The target was stage II sporulation protein AA, the anti-sigma F factor antagonist of Bacillaceae: MFTYDINVESPDKATVLFSGDIDIDGTEIMAEEIPSKLHGYDKIEFNFKGVYFLDSTGIGLFMKLVEQVKEQGIEVSITNINEDVNELFELLQIPKILGEDLFQ

The starting binder was an antibody Fv: VH: EVQLVQSGAEVKEPGSSVKVSCKASGGTFGAYIISWVRQAPGQGLEWMGVIFIFFDYANYAQKFQGRVTITADESTTTVYMELSSLRSDDTALYYCARLNIYFRPGHPYYIFFDPWGQGTLVTVSS VL: AIRMTQSPSSLSASVGDRVTITCRASQSIKNYLNWYQQKPGKAPKVLIYGASNLKSGVPSRFSGSGSGTDFTLTISRLQPEDFATYYCQQYPTLPFSFGGGTKVEIK

Predicted starting complex, target first:
Amino acid sequence: MFTYDINVESPDKATVLFSGDIDIDGTEIMAEEIPSKLHGYDKIEFNFKGVYFLDSTGIGLFMKLVEQVKEQGIEVSITNINEDVNELFELLQIPKILGEDLFQ
Amino acid sequence: EVQLVQSGAEVKEPGSSVKVSCKASGGTFGAYIISWVRQAPGQGLEWMGVIFIFFDYANYAQKFQGRVTITADESTTTVYMELSSLRSDDTALYYCARLNIYFRPGHPYYIFFDPWGQGTLVTVSS
Amino acid sequence: AIRMTQSPSSLSASVGDRVTITCRASQSIKNYLNWYQQKPGKAPKVLIYGASNLKSGVPSRFSGSGSGTDFTLTISRLQPEDFATYYCQQYPTLPFSFGGGTKVEIK
């Protein structure tokens, strides 16, 4: 089951904490619900600490979400990517597609 | 359930181009990662490249760089592979296949092709 | 690029036999290797992913083992429907590459 929390860090920054399984079942949440709640921030952190499962559909949905948020002029960072996920993302050139500086 | 259905067989002259289609159904098309893999007669499988559909971003095996173009059309849920400057050793069965990725924290990641299209035979006359 | 070497290139066996197919990578690929089955006129089908994990719906007579550079696919009790060509495939490095295949013929 996929869930998220939005933690407001300051008036201009929030953290989106992902929890559970990021897969096809998260389509509406990733494509519509989360983007609708991020207006007005200058900085958004997407945090993977609570992610228990990630598949190729979920990766695609997340990449689309990042681009939608960047198109709003929001600075994006991506955090708590463990070493194995980082190896996977490097193999698939995801930092090259989304921007190397997002991955911290 | 994802299904991939490819266009029919083609016979081409040397020096021409071919464009093979791969229509996807099921799931969210834009989230798919689609590869092309070919198989010459009596030979093994050779990976050609991959596309991330949402970004129209493709990566190609160096052997095919400059001759292959992989694109997607979201309105028709179709991926295309175009191979130019055809020669007789390009005669092969061409497959599209979805790249599956699975990851759980504390476990290795997994990447494999499932499903595959039925294949498209491209014959380059000598 | 990582070269994958399969052996044997072909074999003949009887129904009920134990069949072993090997795959060697030109450098360590940890356990990041898949096995595919391809029947004549059909697309390949994944049997085993990550060296040893059986794909859902694949009969339990199929098993995989190995890590590093040397990998084995075993069919414990060969059935008539197992007549096919088998391919290994590495995935830690682009371009993805396949072994040359092992054709299994029923005696």

Binder residues are marked HC (heavy chain) or LC (light chain), unmarked residues belong to the target, and numbering is sequential along each chain. All structures and binding effects here were computed, and none was measured at the bench.

The site was a largely helical face bordered by loops. CDR-H3 lay along Y52 to S56, hydrogen bonding to the backbone, and reached across to L88 and L92. CDR-H2 set aromatic rings against M63, K64 and I97, while the light chain met E87 and L91.

The first candidate, HC R104G in CDR-H3 with LC Y91L in CDR-L3, came out behind the starting baseline in the prediction. The arginine had packed on F53, whereas glycine only grazed Y52 and F53, and the light chain's faint contact with L91 faded. Lost packing or a floppier loop could have been responsible.

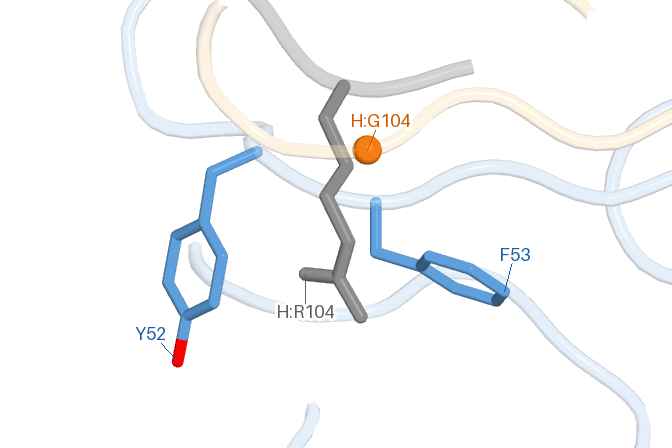
HC R104G near Y52 and F53, with the old side chain gray, the new one orange and target residues blue. Throughout, dashed lines are the polar contacts of just the one model drawn; the text counts only contacts that most of the models share.

With HC Y102L in CDR-H3 and LC L94A in CDR-L3, computed binding went down. Leucine kept the tyrosine's contact with F53 but not D55, and the short alanine scarcely reached L91. HC N59 also lost its hydrogen bond to Q93.

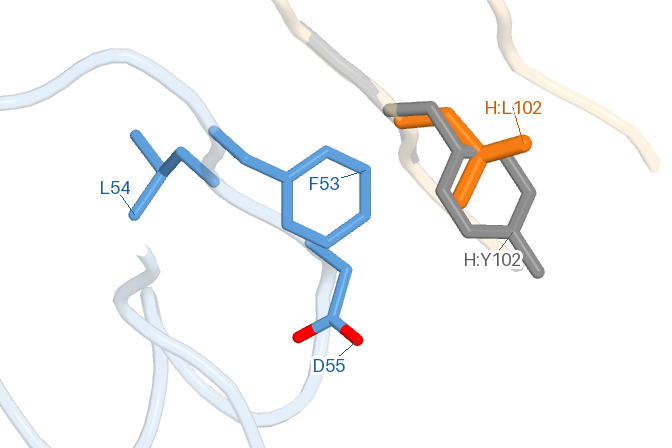
HC Y102L beside F53, L54 and D55.

Pairing HC I33V in CDR-H1 with HC I101R in CDR-H3 decreased predicted affinity sharply. No reliable pose emerged, so the new contacts were unknown. HC I33 had only brushed S56, but HC I101 had sat against I59, L88 and L92, a greasy patch probably ill suited to a long, charged side chain.

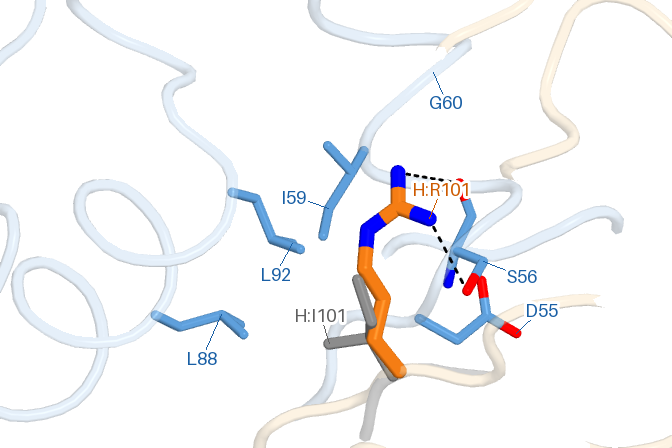
HC I101R among S56, I59, L88 and L92.

HC I101Q with HC R104F was also strongly disfavored by the calculation. Glutamine lost the isoleucine's hydrogen bonds to S56 and its packing on L92, while phenylalanine still met F53. Placing a polar amide among hydrocarbons seemed the likelier cost, though neither edit was tested alone.

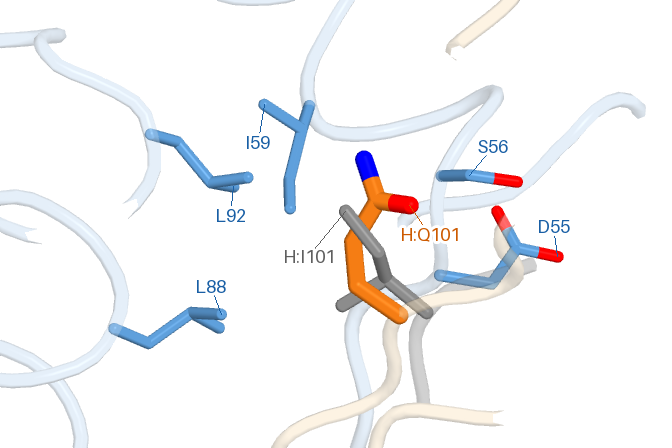
HC I101Q with S56, I59, L88 and L92.

HC F52M, in CDR-H2, left predicted affinity about unchanged. Methionine kept M63 and L92 and exchanged I97 for I94, suggesting that a flexible hydrophobic chain could stand in for the ring. As after any tie, the baseline was retained.

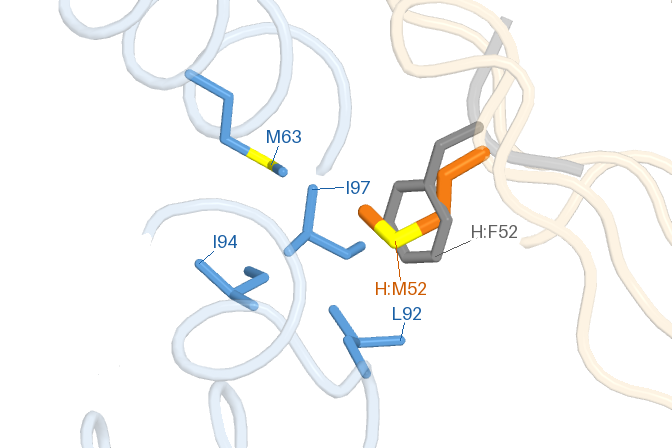
HC F52M facing M63, L92, I94 and I97.

Computed binding likewise held steady with HC F54Y in the same loop. Phenylalanine had packed on G60 and K64, and tyrosine lay against K64 and E67 instead, apparently an even trade.

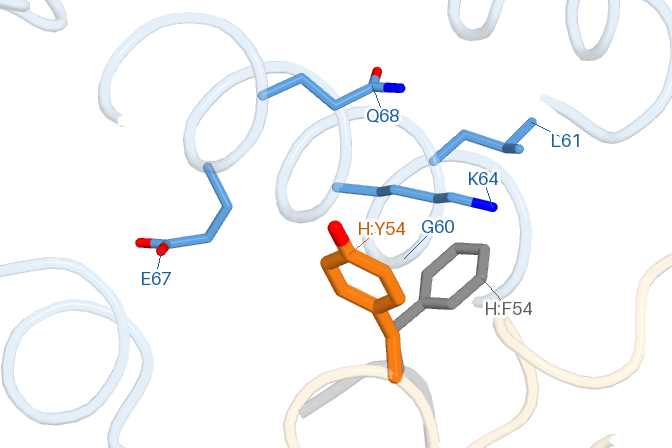
HC F54Y near G60, K64 and E67.

The candidate carrying HC I101V and HC Y102E finished level with the baseline in the prediction. Valine kept all the isoleucine's packing partners and the main-chain pairing with S56, though another hydrogen bond to S56 went. Glutamate held F53 and let go of D55. A smaller branched hydrophobe thus seemed adequate at HC 101, and a ring dispensable at HC 102.

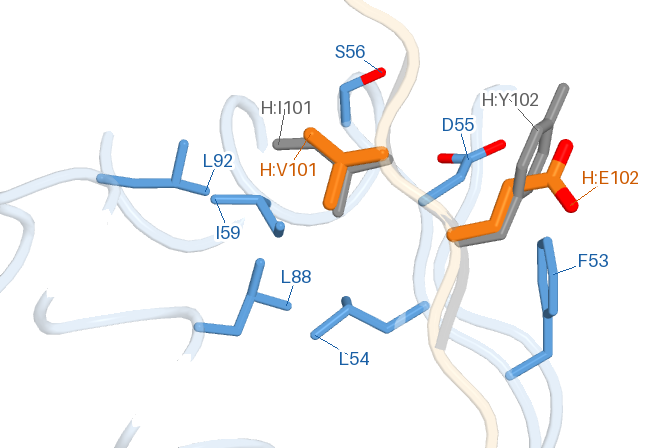
HC I101V and HC Y102E with F53, D55, S56, I59, L88 and L92.

On its own, LC Y91F lowered computed binding. Either ring made only glancing contact with L91, and the one other change was that HC F52 slipped off M63. That had also happened in the preceding tie, so the contacts did not explain the cost of removing the hydroxyl.

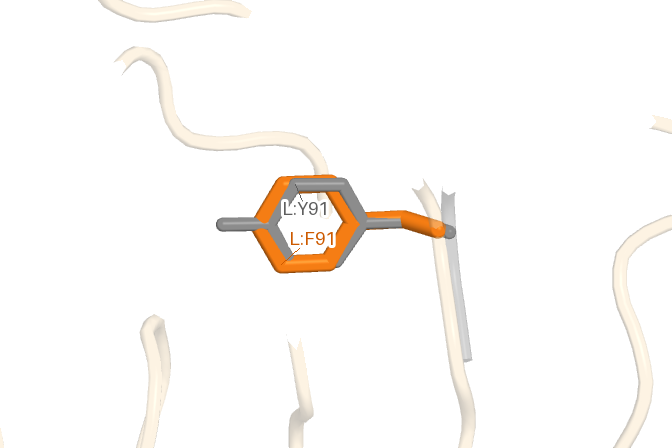
LC Y91F, with no target residue close enough to be drawn.

The calculation disfavored HC L99Y with HC Y102F, both in CDR-H3. Phenylalanine preserved the packing on F53 and D55. The new tyrosine reached L92, but HC 99 and HC I101 each lost a backbone hydrogen bond to S56, perhaps because the bulkier ring shifted the loop.

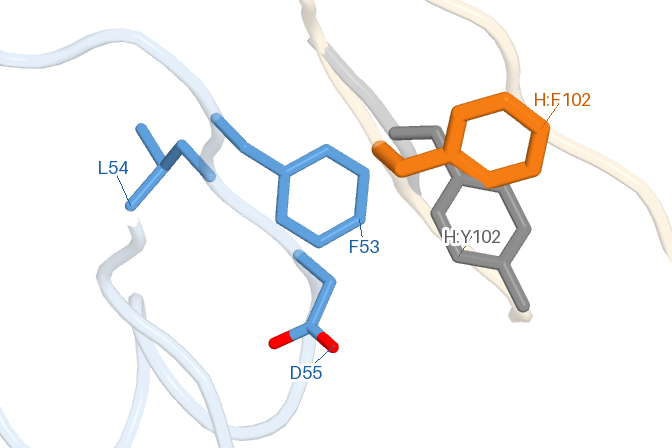
HC Y102F alongside F53, L54 and D55.

LC L94M made no real difference to predicted affinity. Methionine packed on L92 where leucine had packed on L91, exchanging one hydrophobic neighbor for another, and HC F103 picked up L88.

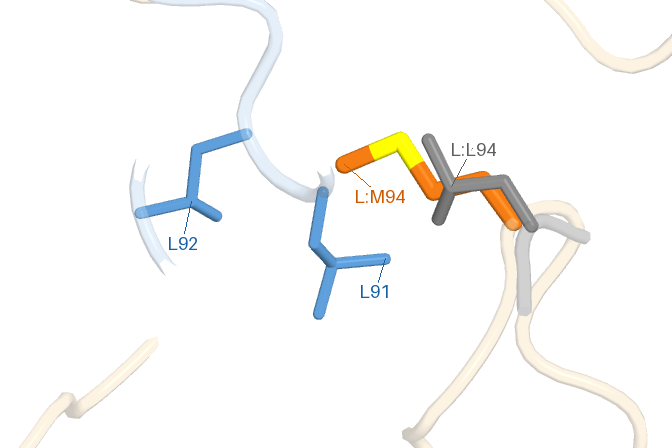
LC L94M next to L91 and L92.

HC Y57R in CDR-H2, together with HC R104K, came out behind in the prediction. Tyrosine had hydrogen bonded to Q93 and packed on I97, but arginine merely skimmed K96 and I97, possibly discouraged by the like charge of K96. Lysine at HC 104 kept F53 and added Y52, which pointed suspicion toward the lost ring.

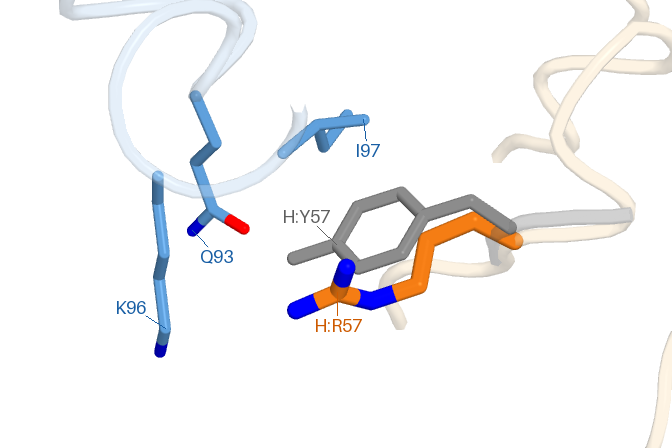
HC Y57R near Q93, K96 and I97.

Computed binding fell steeply with HC I33N alone. Both side chains hardly touched S56, so target contacts offered no explanation. The isoleucine may have supported the surrounding binder loops in a way that a small polar residue could not.

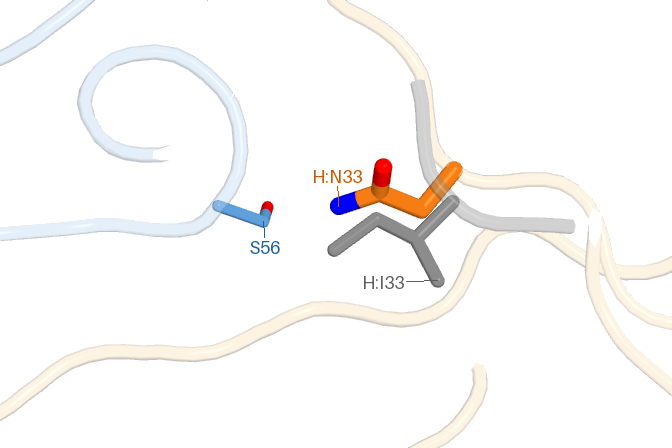
HC I33N beside S56.

HC F103Y, in CDR-H3, increased predicted affinity. The ring still packed on L54, D84 and V85, and the main-chain hydrogen bond to L54 survived, while packing on N82 became a hydrogen bond. The added hydroxyl apparently found a polar partner without unseating the ring. This candidate became the baseline.

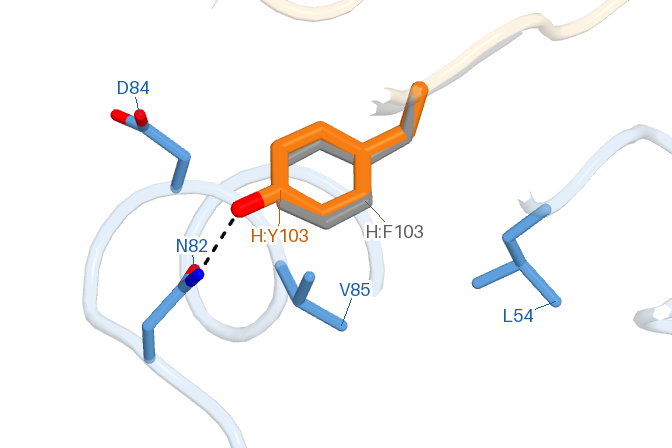
HC F103Y among L54, N82, D84 and V85.

Against it, HC F54V with HC Y109R in CDR-H3 decreased predicted affinity. Valine kept K64 and added M63. Arginine retained L88 but gave up the tyrosine's packing on D84 and E87, forming a salt bridge with E87 as LC K30 lost its own. The charge pair had moved, with perhaps little net gain.

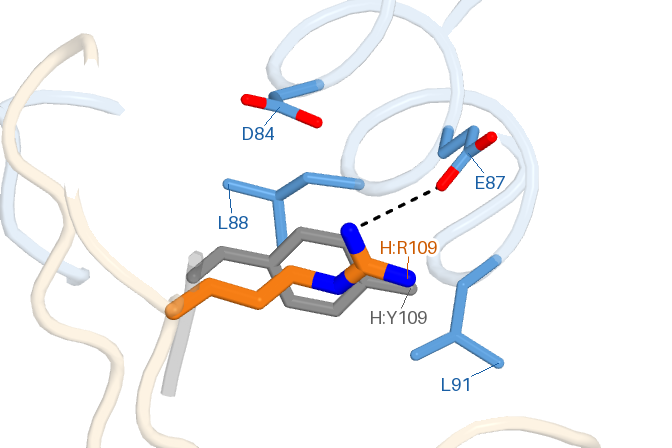
HC Y109R with D84, E87, L88 and L91.

The CDR-H3 pair HC H107R and HC Y109Q came out far behind in the prediction. Arginine lost the histidine's slight contact with D84, and glutamine held only L88. Both replacements of HC Y109 hinted that its broad ring covered this helix better, although each came with another edit.

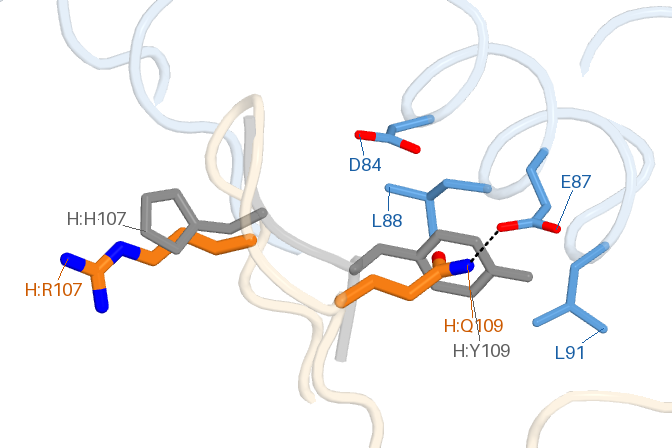
HC H107R and HC Y109Q near D84, E87, L88 and L91.

Combining HC I33M with LC Y91F left computed binding roughly where it was. Methionine reached I59, while the light-chain ring still only grazed L91. The new packing may have offset the earlier cost of LC Y91F, though that was seen on a different baseline.

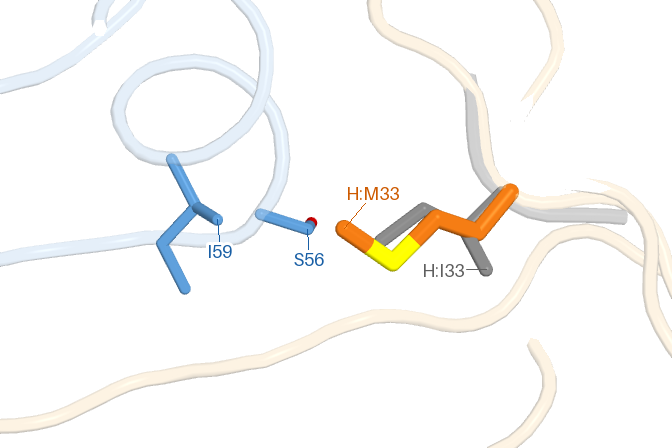
HC I33M beside S56 and I59.

The calculation favored HC F54H with HC Y57F. Histidine stayed on K64 and added a hydrogen bond to E67, which tyrosine there had not made. Phenylalanine gave up the hydrogen bond to Q93 but packed on K96 as well as I97, and HC F52 gained I94. Either edit could have supplied the benefit, and both entered the baseline.

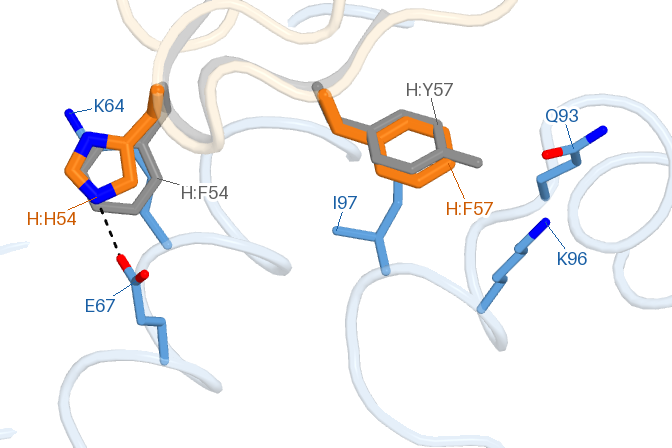
HC F54H and HC Y57F with K64, E67, Q93, K96 and I97.

With HC A31T in CDR-H1 and HC F52H, computed binding went up. Threonine packed on G60 and L61, where alanine had met T57 and G60. Histidine relinquished M63 and I94, kept L92 and I97, and hydrogen bonded to the backbone of L92, while HC I33 gained packing on L92. A ring able to satisfy a backbone polar group plausibly helped, but the contributions were not separated. Both edits were kept.

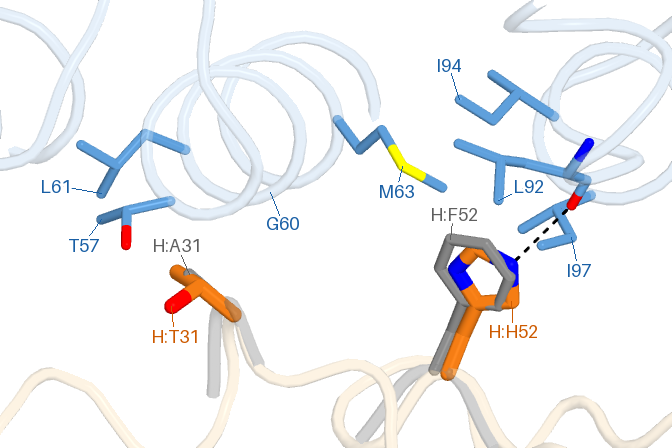
HC A31T and HC F52H with T57, G60, L61, M63, L92 and I97.

That candidate was the best overall, carrying HC A31T, F52H, F54H, Y57F and F103Y with an unchanged light chain. It had a confidently modelled interface and came out far ahead of the start in predicted affinity: VH: EVQLVQSGAEVKEPGSSVKVSCKASGGTFGTYIISWVRQAPGQGLEWMGVIHIHFDFANYAQKFQGRVTITADESTTTVYMELSSLRSDDTALYYCARLNIYYRPGHPYYIFFDPWGQGTLVTVSS VL: AIRMTQSPSSLSASVGDRVTITCRASQSIKNYLNWYQQKPGKAPKVLIYGASNLKSGVPSRFSGSGSGTDFTLTISRLQPEDFATYYCQQYPTLPFSFGGGTKVEIK

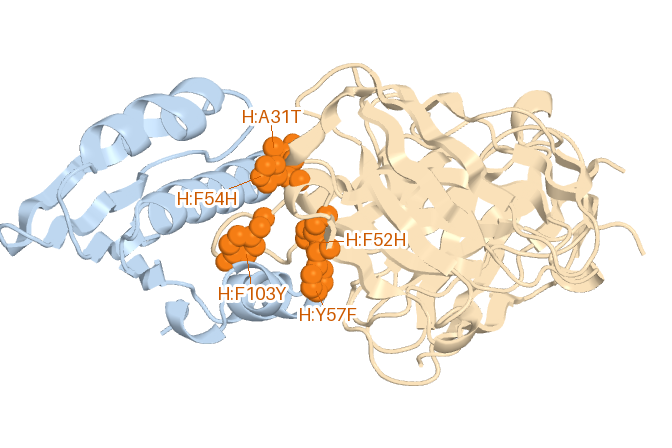
The final complex, with the target pale blue, the binder pale orange and side chains that differ from the start as orange spheres.

For this target, the predictions favored a hydrophobic center with hydrogen bonds around it. CDR-H3 held the backbone at L54 and S56, with isoleucine or valine at HC 101 against I59, L88 and L92. Tyrosine at HC 103, reaching N82, was the only gain traced to a single edit. HC 33 did best with a sizable hydrophobe, and HC 109 with tyrosine over L88.

In CDR-H2, the favored designs had rings throughout the contact patch: histidines at HC 52 and HC 54 bonding to the L92 backbone and E67, and phenylalanines at HC 55 and HC 57 against I97. Threonine at HC 31 accompanied them. These choices came in pairs, and HC F55 was never varied. Leucine and methionine served equally at LC 94.

The calculations argued most strongly against a polar residue at HC 33 and, from paired edits, a polar or charged one at HC 101. They also cautioned against removing the LC Y91 hydroxyl alone, enlarging HC L99, or replacing the rings at HC 57 and HC 109 with flexible polar chains, even when a salt bridge resulted.